# Mutations in a minibinder against a bacterial RiboL-PSP-HEPN domain-containing protein

Target sequence: MTSRAYAIFETGMQDVAKLIQLFDNLESQEQRQQYEVLKRAALVMTAAAWETYIEAFAIEQVEAKLALSEDEFTAAYIRRRLDHEINRLHNPTSDKVKKLFIEFLGVDITESWRWNNYTPKEARERLDKWLKMRGDAVHQICQSGDPKNAHLVKREDLDKAVRFFRELANSTDGIIK

Starting binder sequence: SEEEAELEEELEIDPREFRRGYRKFERTGRKILAVAERGDEGDPADPERAEALFDEMLQIEDDLAALKRRLAR

Predicted structure:
Amino acid sequence: MTSRAYAIFETGMQDVAKLIQLFDNLESQEQRQQYEVLKRAALVMTAAAWETYIEAFAIEQVEAKLALSEDEFTAAYIRRRLDHEINRLHNPTSDKVKKLFIEFLGVDITESWRWNNYTPKEARERLDKWLKMRGDAVHQICQSGDPKNAHLVKREDLDKAVRFFRELANSTDGIIK
Amino acid sequence: SEEEAELEEELEIDPREFRRGYRKFERTGRKILAVAERGDEGDPADPERAEALFDEMLQIEDDLAALKRRLAR
């Protein structure tokens, strides 16, 4: 059983996978250099898919709890409070995600971030690293004479990022019964 | 609290505005895919269009972030 948020995440990641496949189909180093931007786009789209997922998942989980309540005044307050916090939530680092879920759901969602050799602590650190790499890829302007360095996302790091965010979303979504 | 009450008055959010921005972001990503696919179909390479589309994608993301910042005030 998966959330609606997870279905949206998977749809976005299908586009990322196609983009990476098309980059990998480029047959010359000259073409790969000309289209290096496709790797940057894939990384940005991956991070966006995660951001969309975790915001939608938080809303979905809170709404499920509010549907069990008959106190409309309290429910309306919680919805407004959540909307405010989601609207302030951009670049959702591990600490931001943790605080959001503790405040609205009473759980440290980051404790669910456990898979193959990843502890929750390692997953939080890795998430923050990937989000920083995405920020660097977006905001770095090459001031050297070598434009290749200004825009470089290493191909193997892209694979690692995609796998990481898929496992992260899957582990997060797994709290649903 | 007083802070939350003030934010409630200041927050006039149309959820459709965020959805439009996210749909626009997604469409731009698919346009980048299309440029790559045309190259695979034998069309001439168009890396300049791919770069322009990426810049547009970043602008949409900045616009969404700016919208979030305004609504948080």
């Amino acid at each position: 059983m998966t959330s609606r948020a997870y279905a949206i995440f998977e749809t976005g990641m299908q586009d990322v996978a196609k983009l990476i496949q098309l980059f990998d189909n480029l047959e010359s180093q000259e073409q790969r250099q000309q289209y290096e931007v496709l790797k940057r786009a894939a990384l940005v789209m991956t991070a966006a898919a995660w951001e969309t997922y975790i915001e939608a998942f938080a809303i979905e989980q809170v709404e499920a709890k509010l549907a069990l309540s008959e106190d409309e005044f309290t429910a309306a307050y919680i919805r407004r409070r959540l909307d405010h916090e989601i609207n302030r939530l951009h670049n959702p680092t591990s600490d931001k995600v943790k605080k959001l879920f503790i405040e609205f759901l009473g759980v440290d969602i980051t404790e669910s971030w456990r898979w193959n050799n990843y502890t929750p602590k390692e997953a939080r650190e890795r998430l923050d690293k990937w989000l920083k790499m995405r920020g660097d890829a977006v905001h770095q302007i090459c001031q050297s004479g070598d434009p290749k360095n200004a825009h470089l996302v290493k191909r193997e790091d892209l694979d690692k990022a995609v796998r990481f965010f898929r496992e992260l979303a899957n582990s997060t979504d797994g709290i649903i019964k | 609290s007083e802070e939350e009450a003030e934010l409630e008055e200041e927050l006039e959010i149309d959820p459709r505005e965020f959805r439009r921005g996210y749909r626009k972001f997604e469409r731009t990503g698919r346009k980048i895919l299309a440029v790559a696919e045309r190259g695979d179909e034998g069309d001439p390479a168009d890396p300049e269009r791919a770069e322009a589309l990426f810049d547009e994608m970043l602008q949409i993301e900045d616009d969404l972030a700016a919208l979030k910042r305004r609504l948080a005030r």

All structures and binding effects described here are inferred by computation, not measured.

## Variant 1: L7M

L7M is predicted to leave binding essentially unchanged. Neither leucine nor methionine at this position in the binder's first helix makes lasting contact with the target. The starting binder remains the parent sequence, the design on which the next variant is built and against which it is judged.

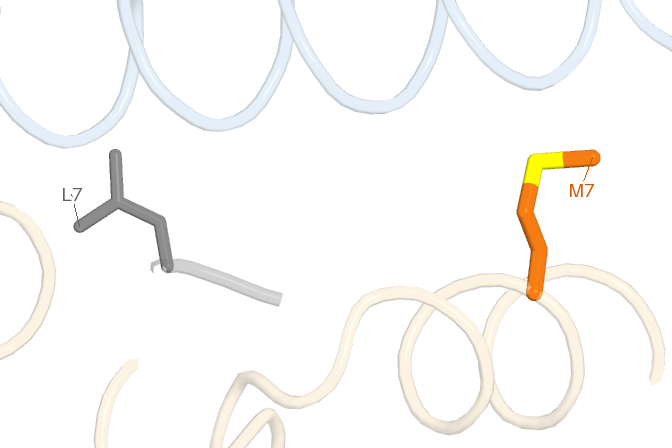
L7M, with the old binder overlaid on the new pose, the old side chain gray and the new one orange; target residues, blue in other close-ups, are too distant to appear. The close-ups each come from a single predicted structure, whose polar contacts are dashed; the text counts only contacts that most of the models share.

## Variant 2: D46W/A72Q

The D46W/A72Q variant is predicted to bind worse and is set aside. In the parent sequence, loop residue D46 and helix 3 residue A72 form backbone hydrogen bonds to target Y35 and R88, respectively. Bulkier side chains might disturb these close approaches, but the variant cannot be placed reliably on the target, and neither mutation can be blamed alone.

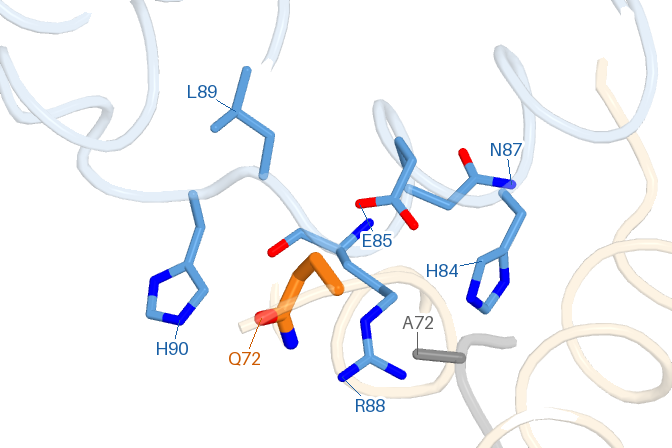
A72Q, overlaid on the parent's pose, beside target H84, N87 and R88.

## Variant 3: L7E/P47I

L7E/P47I is predicted to diminish binding, so the parent sequence stands. Binder L7 has no persistent target partner, whereas P47, at the start of helix 3, rests against target Q34. Proline often suits the first turn of a helix, and replacing it may alter the local shape. The variant's pose is too uncertain to confirm this.

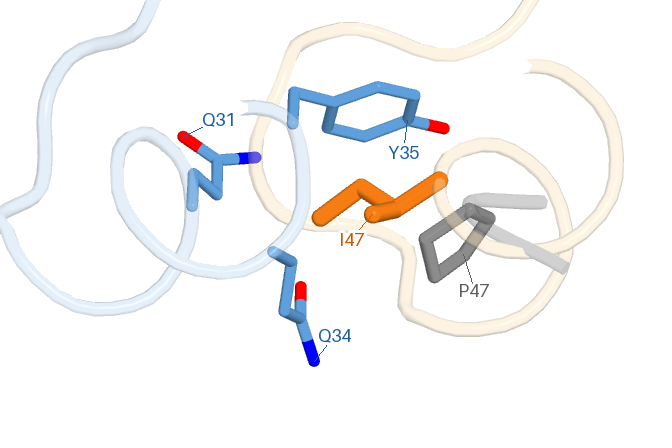
P47I, overlaid on the parent's pose, beside target Q31, Q34 and Y35.

## Variant 4: G39I

G39I is expected to enhance affinity greatly. Glycine at this helix 2 position makes no sustained contact, but isoleucine lies against target Y35. Binder I32 also gains contact with target L19, and binder D40 a hydrogen bond to target N25. Covering the aromatic ring with a nonpolar side chain plausibly seats this whole stretch of helix better. G39I enters the parent sequence.

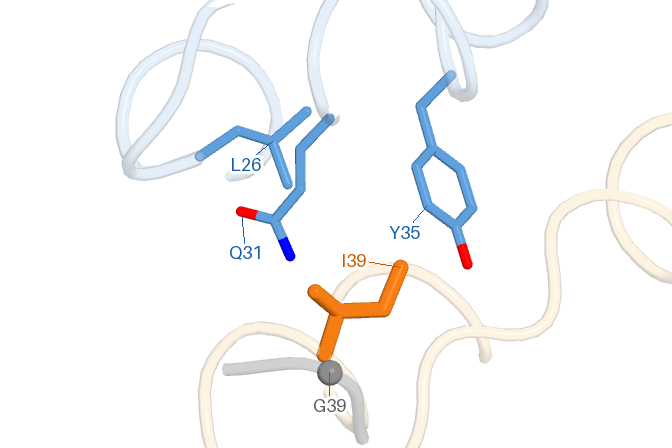
G39I with target L26, Q31 and Y35.

## Variant 5: L33I

L33I is predicted to boost binding substantially and is carried forward. In helix 2, leucine contacts target K18 and L19, while isoleucine contacts D15 and L19. Elsewhere, binder A72 gains a backbone hydrogen bond to target H84, and binder F54 loses contact with target I141. The two side chains are isomers, so shape probably matters, although these modest shifts do not fully explain so large an effect.

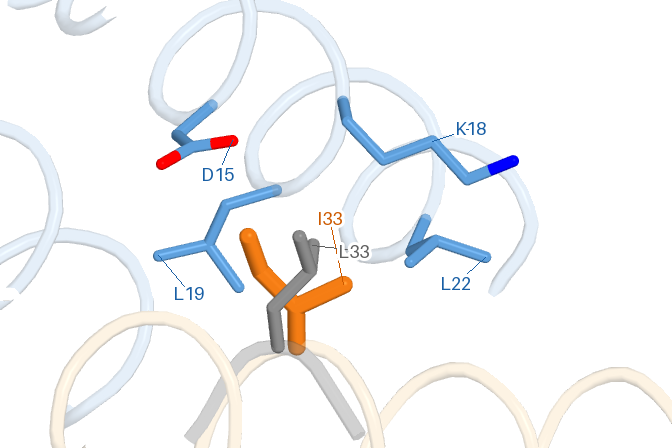
L33I with target D15, K18, L19 and L22.

## Variant 6: E12Y

The predicted effect of E12Y is neutral, and the mutation is not kept. The helix 1 glutamate has no regular partner, and tyrosine only grazes target D83, apparently burying too little surface to matter.

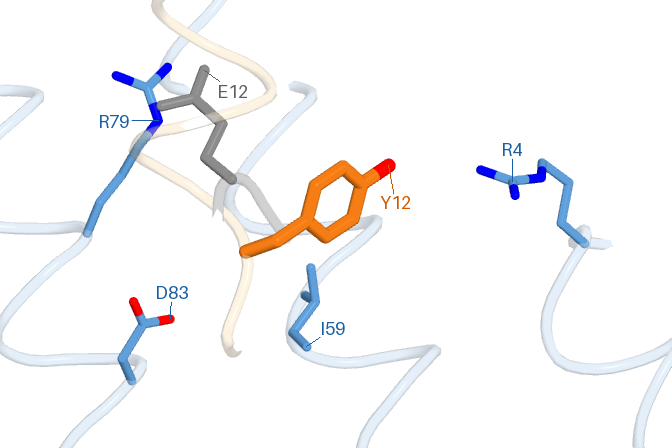
E12Y with target R4, I59, R79 and D83.

## Variant 7: R30N

R30N is predicted to destabilize the complex. Arginine in helix 2 lies against target D15 and forms a salt bridge with it, whereas the shorter, neutral asparagine scarcely reaches it. New contacts from binder I33 to target K18 and binder A65 to target H90 seem not to make up for the lost charge pair. The parent sequence keeps R30.

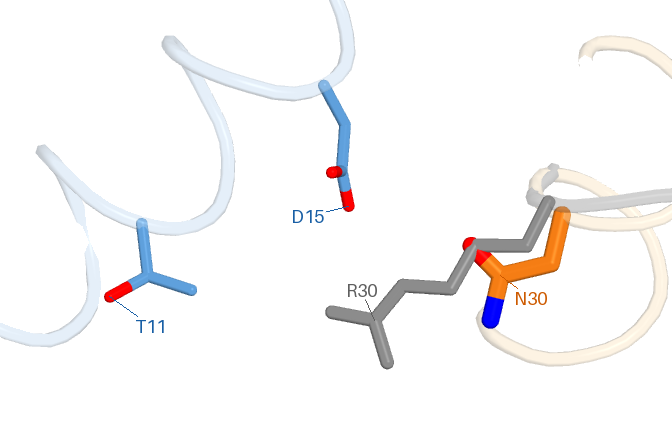
R30N with target T11 and D15.

## Variant 8: D14L

D14L is predicted to stabilize the complex and joins the parent sequence. Aspartate in the loop between helices 1 and 2 does not engage the target, but leucine meets target A56. Binder I13 now contacts target A56 and E60, and binder E10 hydrogen-bonds to target T11. Exchanging a negative charge for a nonpolar group probably helps the loop settle on a surface flanked by acidic residues.

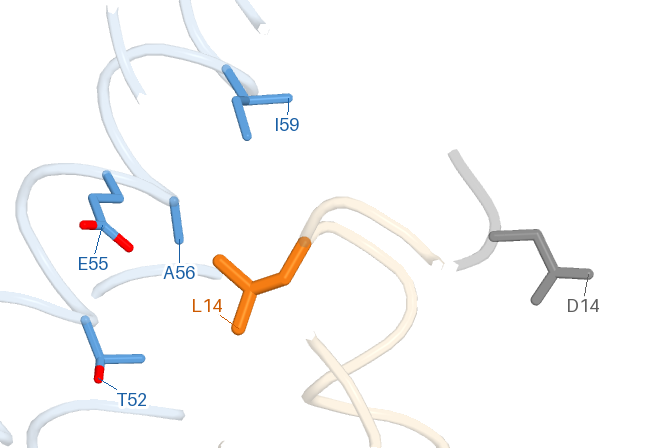
D14L, with the old binder overlaid on the new pose, beside target T52, E55, A56 and I59.

## Variant 9: E10Q/L58D

E10Q/L58D is expected to make little difference to affinity and is not retained. In helix 1, glutamine preserves glutamate's contact with target I8 and hydrogen bond to T11, neither of which requires a charge. In helix 3, aspartate keeps leucine's contact with target V138 but loses V44. Added contacts from binder F54 to target V138 and binder L14 to target E55 may compensate.

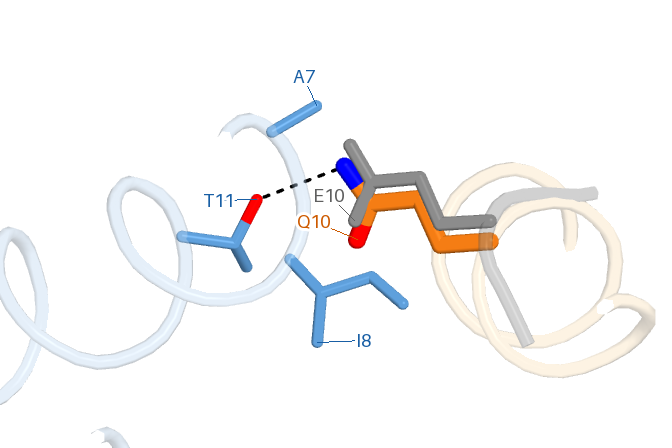
E10Q with target A7, I8 and T11.

## Variant 10: F54L

The F54L variant is predicted to bind about as well as the parent sequence, which stays unchanged. Phenylalanine in helix 3 spans target V37, R40, A41 and V44, while leucine reaches only V37 and A41. Binder I13 and A50 also lose target A56 and Y35, respectively. The contacts do not explain why these losses cost so little, though leucine does keep the site nonpolar.

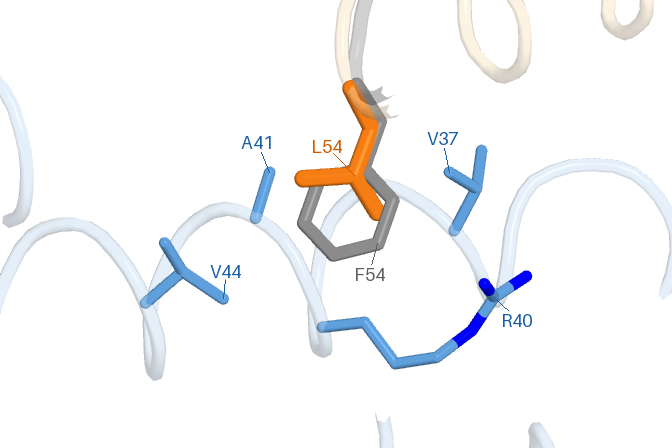
F54L with target V37, R40, A41 and V44.

## Variant 11: E37K/E51N

E37K/E51N has no appreciable predicted effect and is not adopted. Binder E37 in helix 2 and E51 in helix 3 form salt bridges with target K18 and R40, respectively. Both bridges disappear, leaving lysine brushing target L22 and asparagine brushing target V37. These charge pairs may contribute little, as is common when water competes for them.

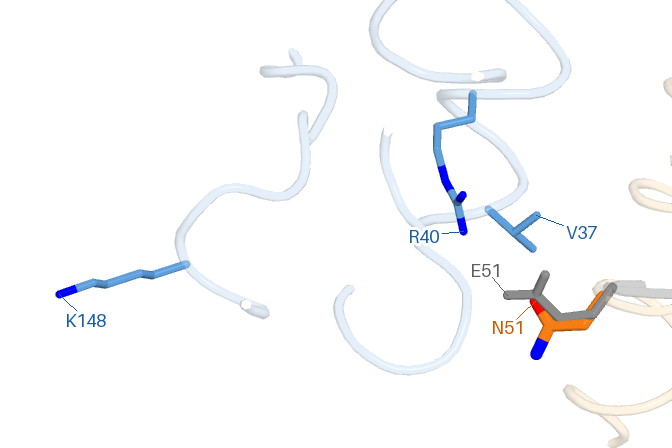
Binder mutation E51N with target V37, R40 and K148.

## Variant 12: I33Y/D40W

I33Y/D40W is expected to reduce affinity sharply, and both helix 2 mutations are discarded. Tyrosine gives up isoleucine's contact with target D15 and lies against K18, L19 and L22. Tryptophan touches target N25 and E27 but loses aspartate's hydrogen bond to N25. Binder D46 and A50 also lose their hold on target Y35. Despite some new contacts elsewhere, the large rings may displace this end of the binder; their separate effects are unknown.

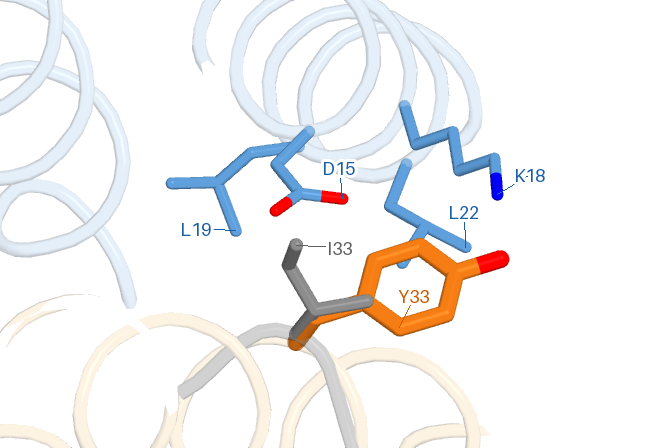
I33Y with target D15, K18, L19 and L22.

## Variant 13: E17R/E26F

The predicted effect of E17R/E26F is positive, and both helix 2 mutations pass into the parent sequence. Binder E17 has no stable partner, whereas arginine forms a salt bridge with target D83 and hydrogen bonds to the D83 backbone and to N87. Binder E26 sits near the like-charged target D15; phenylalanine removes that charge and lightly touches target I8, G12, D15 and T52. Binder A72 loses its hydrogen bond to target H84. The net gain could reflect added attraction, relieved repulsion or both.

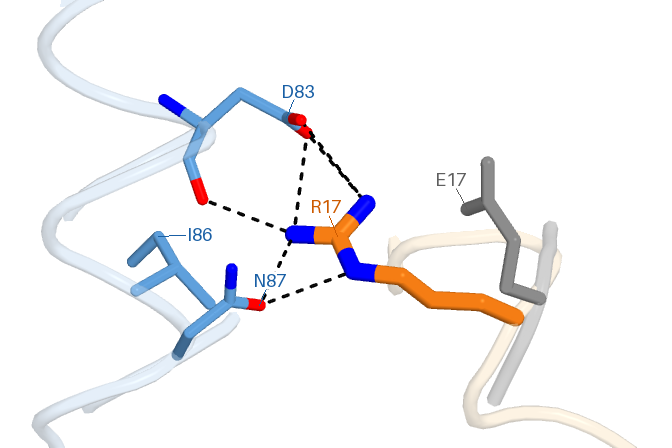
E17R with target D83, I86 and N87.

## Variant 14: F25S/K68Y

F25S/K68Y is predicted to destabilize the complex severely and is dropped. Binder F25 in helix 2 covers target V44, M45 and A48, while serine hardly reaches A48. In helix 3, tyrosine replaces lysine's salt bridges to target E51 and E55 with a hydrogen bond to E55. Binder E61 also loses its bridge to target R134 and sits near the like-charged target E51. Lost nonpolar burial and poorer charge pairing are both plausible causes.

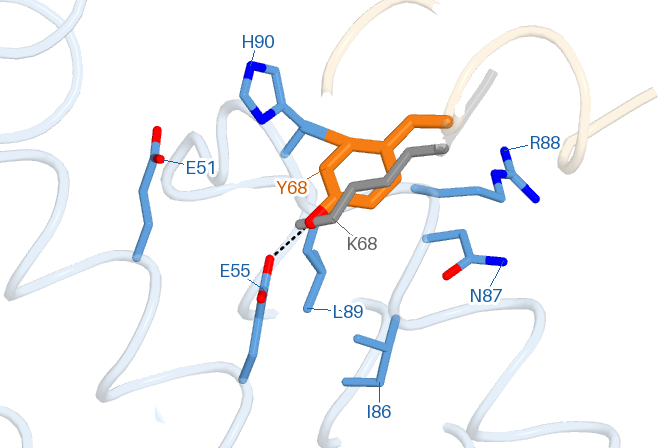
K68Y with target E51, E55, N87 and H90.

## Variant 15: I33K

With I33K, predicted binding stays about level, so the parent sequence keeps isoleucine. Lysine retains contact with target K18 and forms a salt bridge with D15, but leaves L19. Binder L14 and D40 also lose packing against target I8 and N25, respectively. The new charge pair may offset these losses.

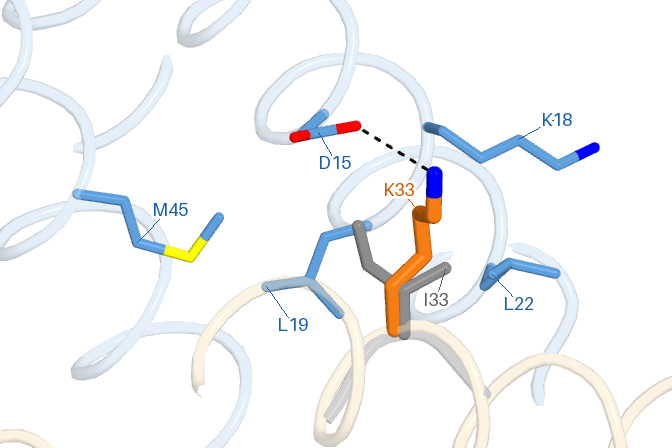
I33K with target D15, K18, L19, L22 and M45.

## The final design and what the target favors

The best design carries D14L/E17R/E26F/L33I/G39I and is predicted to bind far better than the starting binder, with a confidently modelled interface.

Final binder sequence: SEEEAELEEELEILPRRFRRGYRKFFRTGRKIIAVAERIDEGDPADPERAEALFDEMLQIEDDLAALKRRLAR

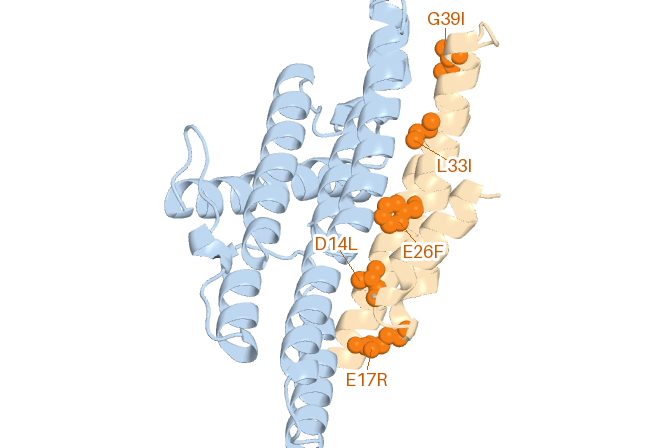
The final complex, with the target pale blue, the binder pale orange and side chains that differ from the start as orange spheres.

The predictions favor nonpolar binder side chains along the target's helices: leucine at 14 against target A56, isoleucine at 39 against target Y35, and isoleucine over leucine at 33, beside target D15 and L19, where lysine serves about equally. Binder F25, F54, M57 and L58 cover the nonpolar patch around target V44, with leucine tolerated at 54.

Near the target's acidic residues, the predictions favor positive or uncharged side chains. Binder R30 opposite target D15 has the most direct support. Evidence for R17 opposite target D83, F26 near target D15, and K68 opposite target E51 and E55 comes from paired mutations. The salt bridges of binder E37 and E51 appear dispensable.

The changes to avoid, by these predictions, are shortening R30 to asparagine, placing large aromatics at both 33 and 40, and giving up the F25 ring together with the K68 charge. D46W/A72Q and L7E/P47I are also disfavored, though their structural causes remain uncertain.